# Reading a minibinder's interface with coenzyme PQQ synthesis protein D

The starting design is a 64-residue minibinder that meets its target, coenzyme PQQ synthesis protein D from Lentisphaerota, mainly through its first and third helices.

Target sequence: MPRHDDSRQSQPAAPVSRRDALRSIPAITPGVTYREDDDGHVLVQVPVPPRRGFLGFFQTAAGTRKVRLDSIGAFVIKQIDGRRCVADIVDAFASQYRSNRREAELCIADFLKSLTQRNIIVIGVR

Starting binder: SEEEKVEFLKYANKLFISEIKANGSGAFHSEERAERIFELARERFGEEFARKVERLYEVLKELF

A model of the two together, with the target as the first chain:
Amino acid sequence: MPRHDDSRQSQPAAPVSRRDALRSIPAITPGVTYREDDDGHVLVQVPVPPRRGFLGFFQTAAGTRKVRLDSIGAFVIKQIDGRRCVADIVDAFASQYRSNRREAELCIADFLKSLTQRNIIVIGVR
Amino acid sequence: SEEEKVEFLKYANKLFISEIKANGSGAFHSEERAERIFELARERFGEEFARKVERLYEVLKELF
């Protein structure tokens, strides 16, 4: 029957435009904290949960992992308030450092990717 | 529960970025793995949540 759009499984979702992706809203991962020092650097503390998963309850002690951000990273992480989209953060960065908008966009995207990989932030979508 | 959804999204964020990084701009086996994550999301939390996870994947592919 030609109405089976199961072949739409090869195209299950339309690609998101770059403009729409930049409207996504990063947020600090629950439980993550950070503190700014005198040099304008930031120490991020990422909780390491006890062993979770399907084997049972906690089998390891909880702890933290530390990530240090330089002054530029510190500026950016302070922009992540769960309300600003990525485009807003790019604007703030480009204004602060008087950088080319396109290069700021790439820099912010790369930095946010790094933070996400380290469980420091999550990218939120609607 | 809502806490489980938050943990799933946290894990999905990290997983999708790891897949994208390993293959550059989203290689084919990244798509297959992402589809398994979507199905898991649907089975555990329903179709609406699964569509959110699908959108997250597309956003991360384009953003990163």

All structures here are modelled, so read every effect on binding as a prediction, not a measurement.

The binder's helix 1 lies against the target's T29, T116, Q117, N119 and the strand holding V122 and I123. Helix 3 runs past the target's V125, V16 and A21, and the chain ends with the binder's L63 and F64 near the target's V86, L112 and K113.

Substitutions always refer to the binder. Each variant is built from, and compared with, the best design so far, called the reference.

## 1. E62W

Q: Is the E62W variant a stronger binder?

A: No, it is predicted to be weaker. E62, late in helix 3, rests against the target's S17, R18 and A21, and its backbone hydrogen-bonds to R18. Tryptophan keeps the packing and adds contact with the target's V16, including a hydrogen bond to its backbone. However, the backbone bonds from binder positions 62 and 63 to R18 disappear, and the binder's V59 and F64 lose some packing. The bulky ring may be nudging the end of the helix out of place. The reference stays.

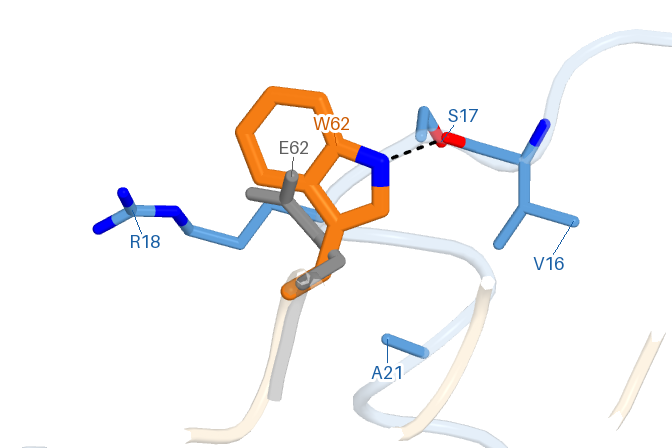
E62W beside target V16, S17, R18 and A21, with the old side chain gray, the new one orange and the target's residues blue. Here and below, any dashes link polar atoms that lie close in one sampled model; the text counts only contacts that most of the models share.

## 2. E62Q

Q: Would the E62Q variant be a stronger or a weaker candidate for binding the target?

A: Neither; it seems equivalent in the model. Glutamine has glutamate's shape without its charge. It keeps the backbone bond to the target's R18, and its side chain hydrogen-bonds to the backbone of V16 and R18, while its packing shifts from R18 and A21 toward V16. A negative charge appears dispensable here. E62 is retained.

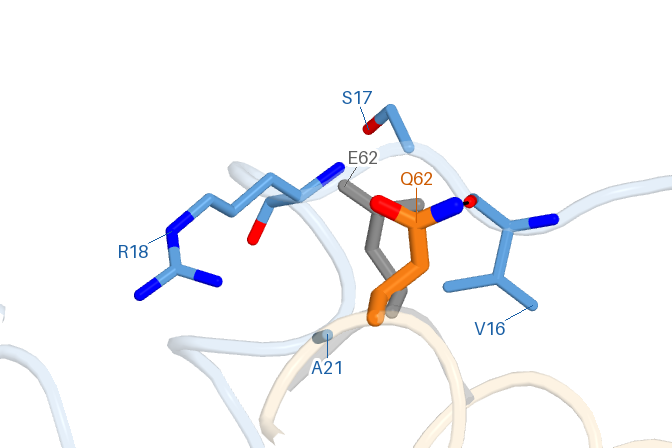
E62Q with target V16, S17, R18 and A21.

## 3. K10E

Q: How would you characterise the impact of K10E on the bound state?

A: The bound state is predicted to be stabilised. In helix 1, lysine lies against the target's T29 and V122; glutamate keeps V122 and exchanges T29 for P30. No salt bridge appears, so the gain may reflect a better fit or a more suitable overall charge. K10E enters the reference.

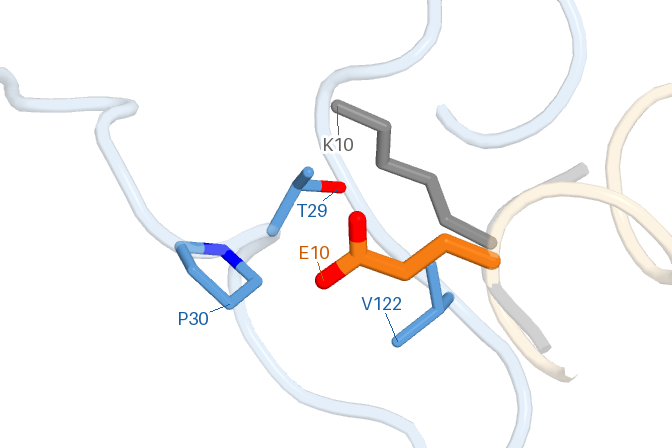
K10E with target T29, P30 and V122.

## 4. E62D and F64W

Q: Are E62D and F64W together expected to increase the affinity of the binder for the target?

A: No; a large decrease is expected, and the model cannot place this variant reliably. In the reference, the terminal F64 nestles among the target's A109, L112, K113 and I123. Tryptophan may be too large for that space, or the shorter aspartate may fit poorly beside the target's S17 and R18. Their effects cannot be separated, and both are dropped.

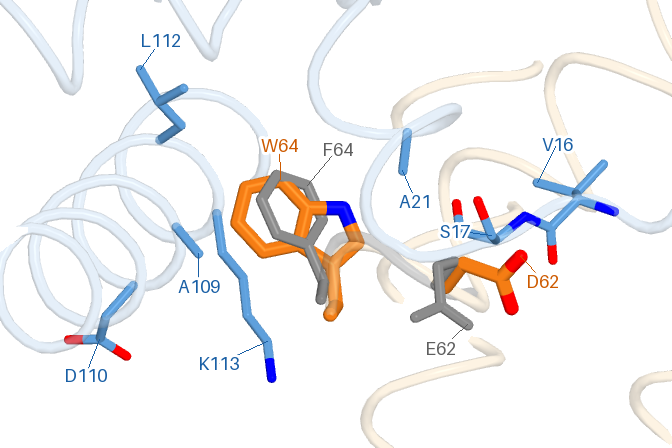
E62D and F64W with target V16, S17, A21, A109, D110, L112 and K113.

## 5. K14R and L15K

Q: Is the variant with K14R and L15K a stronger binder?

A: Yes, it is predicted to be stronger. Both sit in helix 1. Arginine leans on the target's N119 as lysine did, and position 15 has no lasting target contact with either side chain. Elsewhere, the binder's F64 gains the target's T116, while the binder's R55 loses its packing against V125. These shifts do not clearly explain the gain, and neither substitution can be credited alone. Both are carried forward.

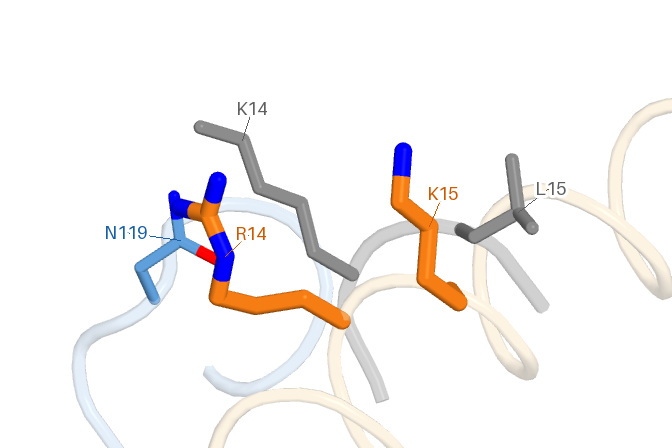
K14R and L15K with target N119.

## 6. L63R and F64D

Q: Would the variant with L63R and F64D be a stronger or a weaker candidate for binding the target?

A: Much weaker, the prediction suggests, with no dependable bound arrangement. The binder's L63 normally touches the target's V86, and F64 fills the largely nonpolar patch around the target's L112 and I123. Burying charges there would mean stripping away their water, a likely cost, though the share of each substitution is unknown. The reference is unchanged.

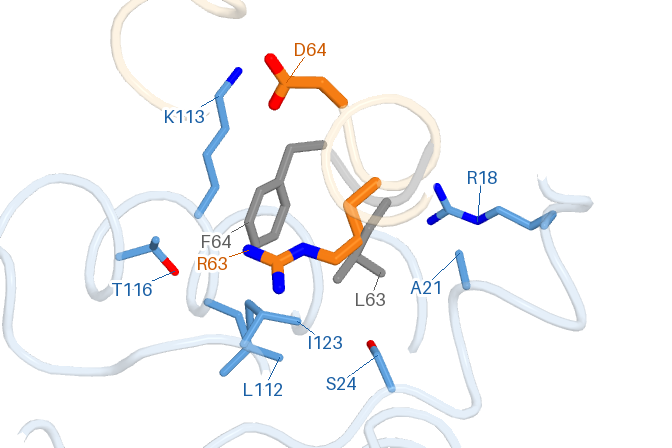
L63R and F64D, laid onto the reference's pose, with target R18, A21, S24, L112, K113, T116 and I123.

## 7. H29E

Q: How would you characterise the impact of H29E on the bound state?

A: The modelled bound state is essentially unaltered. Position 29 lies in a binder loop, where neither histidine nor glutamate makes sustained contact with the target, which probably explains the tolerance. H29 stays.

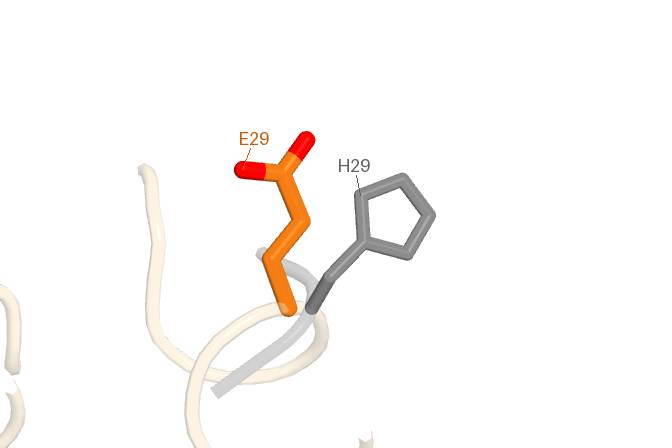
H29E, with no target residue close enough to be drawn.

## 8. L63E

Q: Is L63E expected to increase the affinity of the binder for the target?

A: No; a large decrease is expected, and no trustworthy pose emerges. Leucine, at the end of helix 3, packs against the target's V86 while its backbone bonds to R18. That nearby arginine might seem to invite a glutamate, but the side chain's own partner is a nonpolar valine. The result suggests that this position needs hydrophobic character, and L63 is kept.

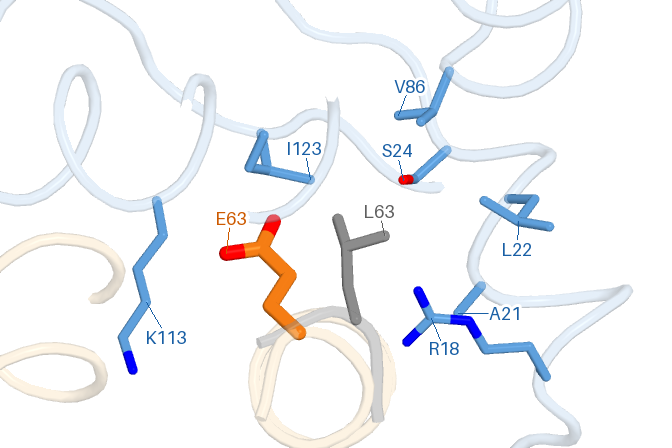
L63E, laid onto the reference's pose, with target R18, A21, L22, S24, V86, K113 and I123.

## 9. F64Q

Q: Is the F64Q variant a stronger binder?

A: No, it is predicted to be far weaker. Phenylalanine contacts the target's A109, L112, K113, T116 and I123; glutamine keeps only K113, to which it hydrogen-bonds. The binder's L63 also loses its hold on the target's R18 and V86. Helix 1 gains contacts, including a hydrogen bond from the binder's R14 to the target's N119, but these apparently cannot replace a well-buried ring. F64 remains.

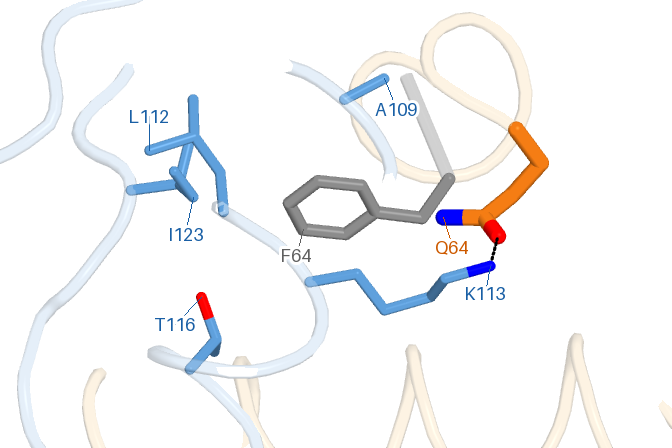
F64Q with target A109, L112, K113, T116 and I123.

## 10. L56K

Q: Would the L56K variant be a stronger or a weaker candidate for binding the target?

A: Much weaker, according to the model. L56, in helix 3, covers the target's I123 and V125. Lysine still touches V125, but replaces packing against I123 with a hydrogen bond to its backbone. Although the binder's L63 gains contacts, its E10 and N13 both lose the target's V122, and E10 loses P30. A charge in this hydrophobic spot seems to unsettle helix 1 as well. The substitution is discarded.

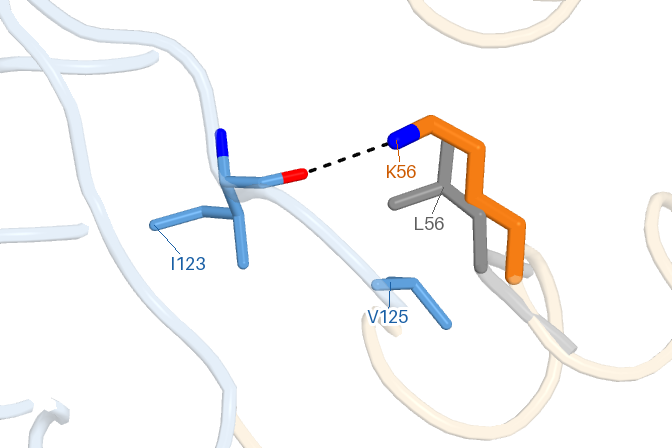
L56K with target I123 and V125.

## 11. N13L

Q: How would you characterise the impact of N13L on the bound state?

A: Its predicted stability is about the same. N13, in helix 1, touches the target's V122 and hydrogen-bonds to the backbone of I123. Leucine cannot form that bond, but it keeps V122 and reaches T116. The extra nonpolar contact may offset both the missing bond and the packing lost by the binder's E10 and L56. The reference keeps N13.

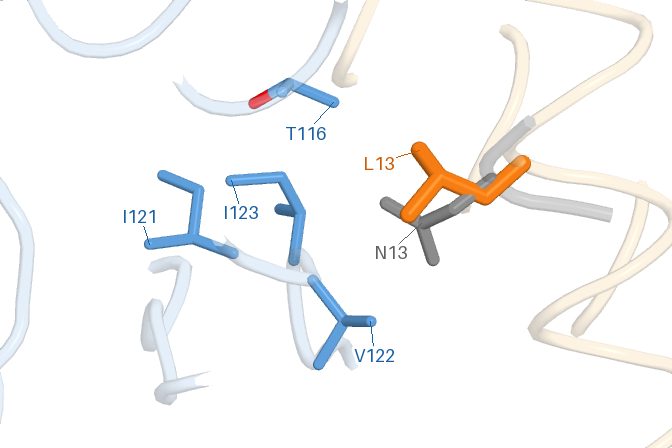
N13L with target T116, I121, V122 and I123.

## 12. N13I

Q: Is N13I expected to increase the affinity of the binder for the target?

A: No; a large decrease is expected. Isoleucine also gives up the bond to the target's I123, but touches only V122, without reaching T116. The binder's E10 loses V122, and its K52 loses the target's V125 and R126. Since leucine is tolerated, hydrophobicity alone is an unlikely cause; isoleucine's branch close to the backbone may fit badly. N13 again stays.

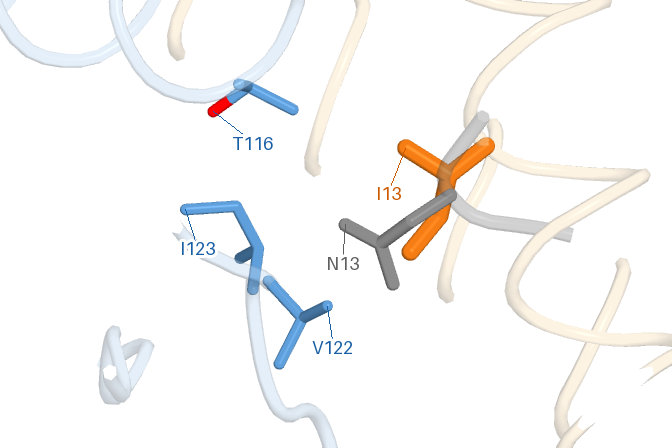
N13I with target T116, V122 and I123.

## 13. R55N

Q: Is the R55N variant a stronger binder?

A: No, it is predicted to be weaker. R55, in helix 3, only grazes the target's V16, D20, V125 and R126, and asparagine just brushes A13 and V16. The binder's V59 loses the target's V125, although its L9 picks that residue up and its K52 bonds to the backbone of R126. Arginine's reach, or its greater preference for helices, may matter more than its light contacts imply. R55 is retained.

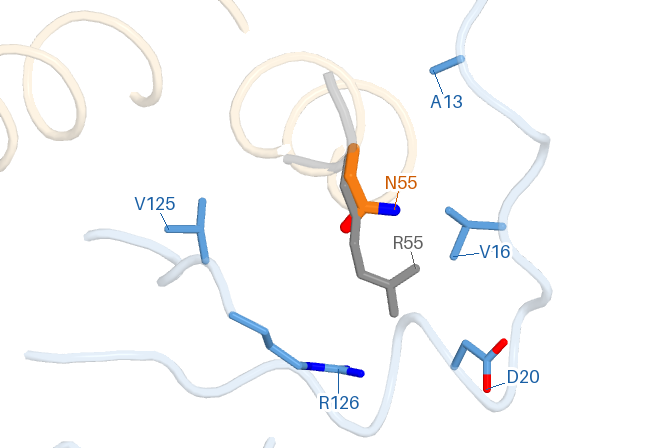
R55N with target A13, V16, D20, V125 and R126.

## 14. E54Q and L60Y

Q: Would the variant with E54Q and L60Y be a stronger or a weaker candidate for binding the target?

A: Neither; the two seem equivalent in the prediction. In helix 3, position 54 gives up a faint contact with the target's A13, while tyrosine at 60 keeps leucine's contact with I123 and adds T116. The binder's E10 and R14 lose the target's V122 and N119, respectively. There appears to be room for a ring at 60, though the substitutions could be masking each other. Neither is adopted.

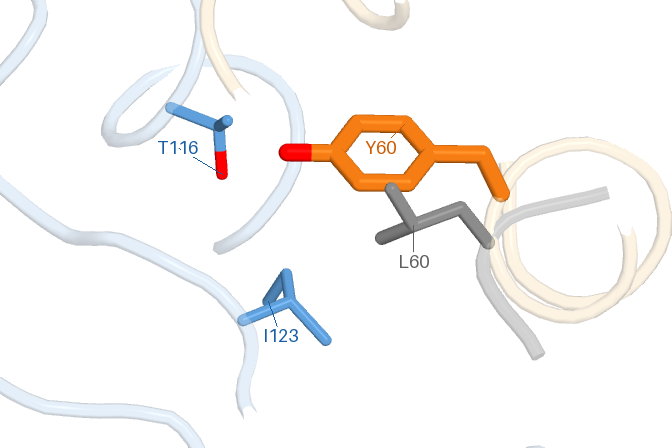
L60Y, from the variant that also carries E54Q, with target T116 and I123.

## 15. E54D

Q: How would you characterise the impact of E54D on the bound state?

A: The bound state is predicted to be destabilised. Both acids only skim the target's A13, so direct contacts explain little. Aspartate is less suited to helices and may disturb helix 3, which would fit the binder's K52 losing the target's R126 and its F64 losing T116. E54 stays.

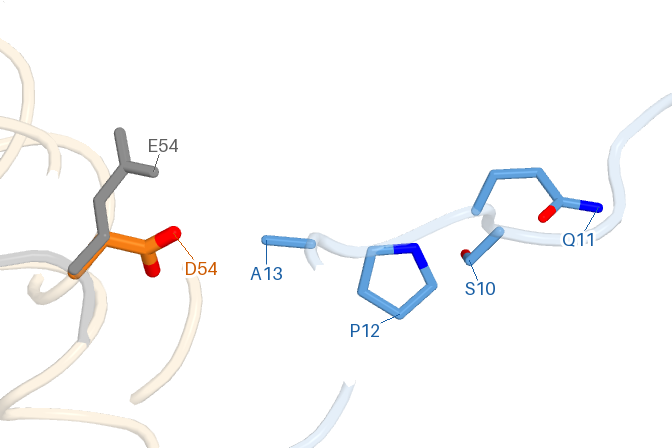
E54D with target S10, Q11, P12 and A13.

## 16. K21V

Q: Is K21V expected to increase the affinity of the binder for the target?

A: Yes, an increase is expected. Lysine at this helix 1 position hardly meets the target's Q117, whereas valine packs against it. A compact nonpolar side chain probably settles there more readily than a long, flexible one, and removing a positive charge near the target's K113 may also help. K21V joins the reference.

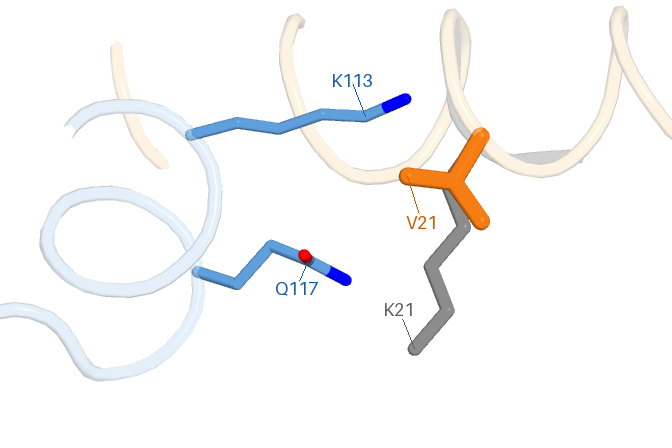
K21V with target K113 and Q117.

## What the target wants

The best design overall carries K10E, K14R, L15K and K21V. It is predicted to bind far better than the starting design, and its interface is modelled with confidence.

Final binder: SEEEKVEFLEYANRKFISEIVANGSGAFHSEERAERIFELARERFGEEFARKVERLYEVLKELF

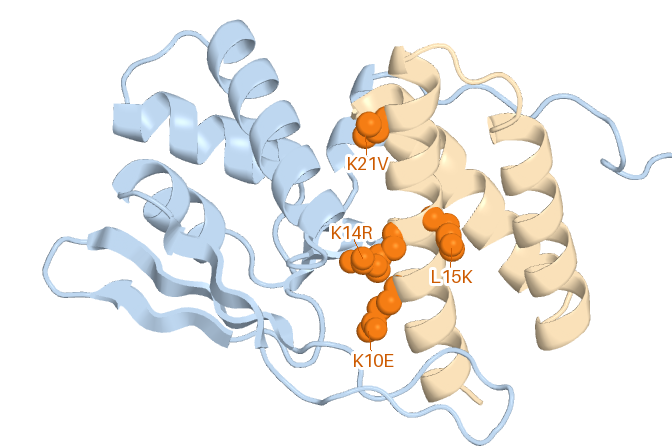
The final complex, with the target pale blue, the binder pale orange and the side chains that differ from the start as orange spheres.

The predictions favor a hydrophobic core supplied by helix 3 and the binder's tail: L56 against the target's I123 and V125, L63 against V86, and F64 among A109, L112, K113, T116 and I123. The binder's V59 and L60 extend this surface, and tyrosine at 60 is tolerated alongside E54Q. Binder position 62 suits glutamate or glutamine, which preserve the backbone bonds to the target's R18.

Along helix 1, they favor glutamate at 10 by the target's P30 and V122, asparagine or leucine at 13, and valine at 21 beside I17, both against the target's Q117. R14 and K15 are supported only as a pair.

They disfavor charge at binder positions 56 and 63, glutamine at 64, tryptophan at 62, isoleucine at 13, and shortening E54 to aspartate or R55 to asparagine. Against this target, a new hydrogen bond does not appear to repay lost hydrophobic packing in the core.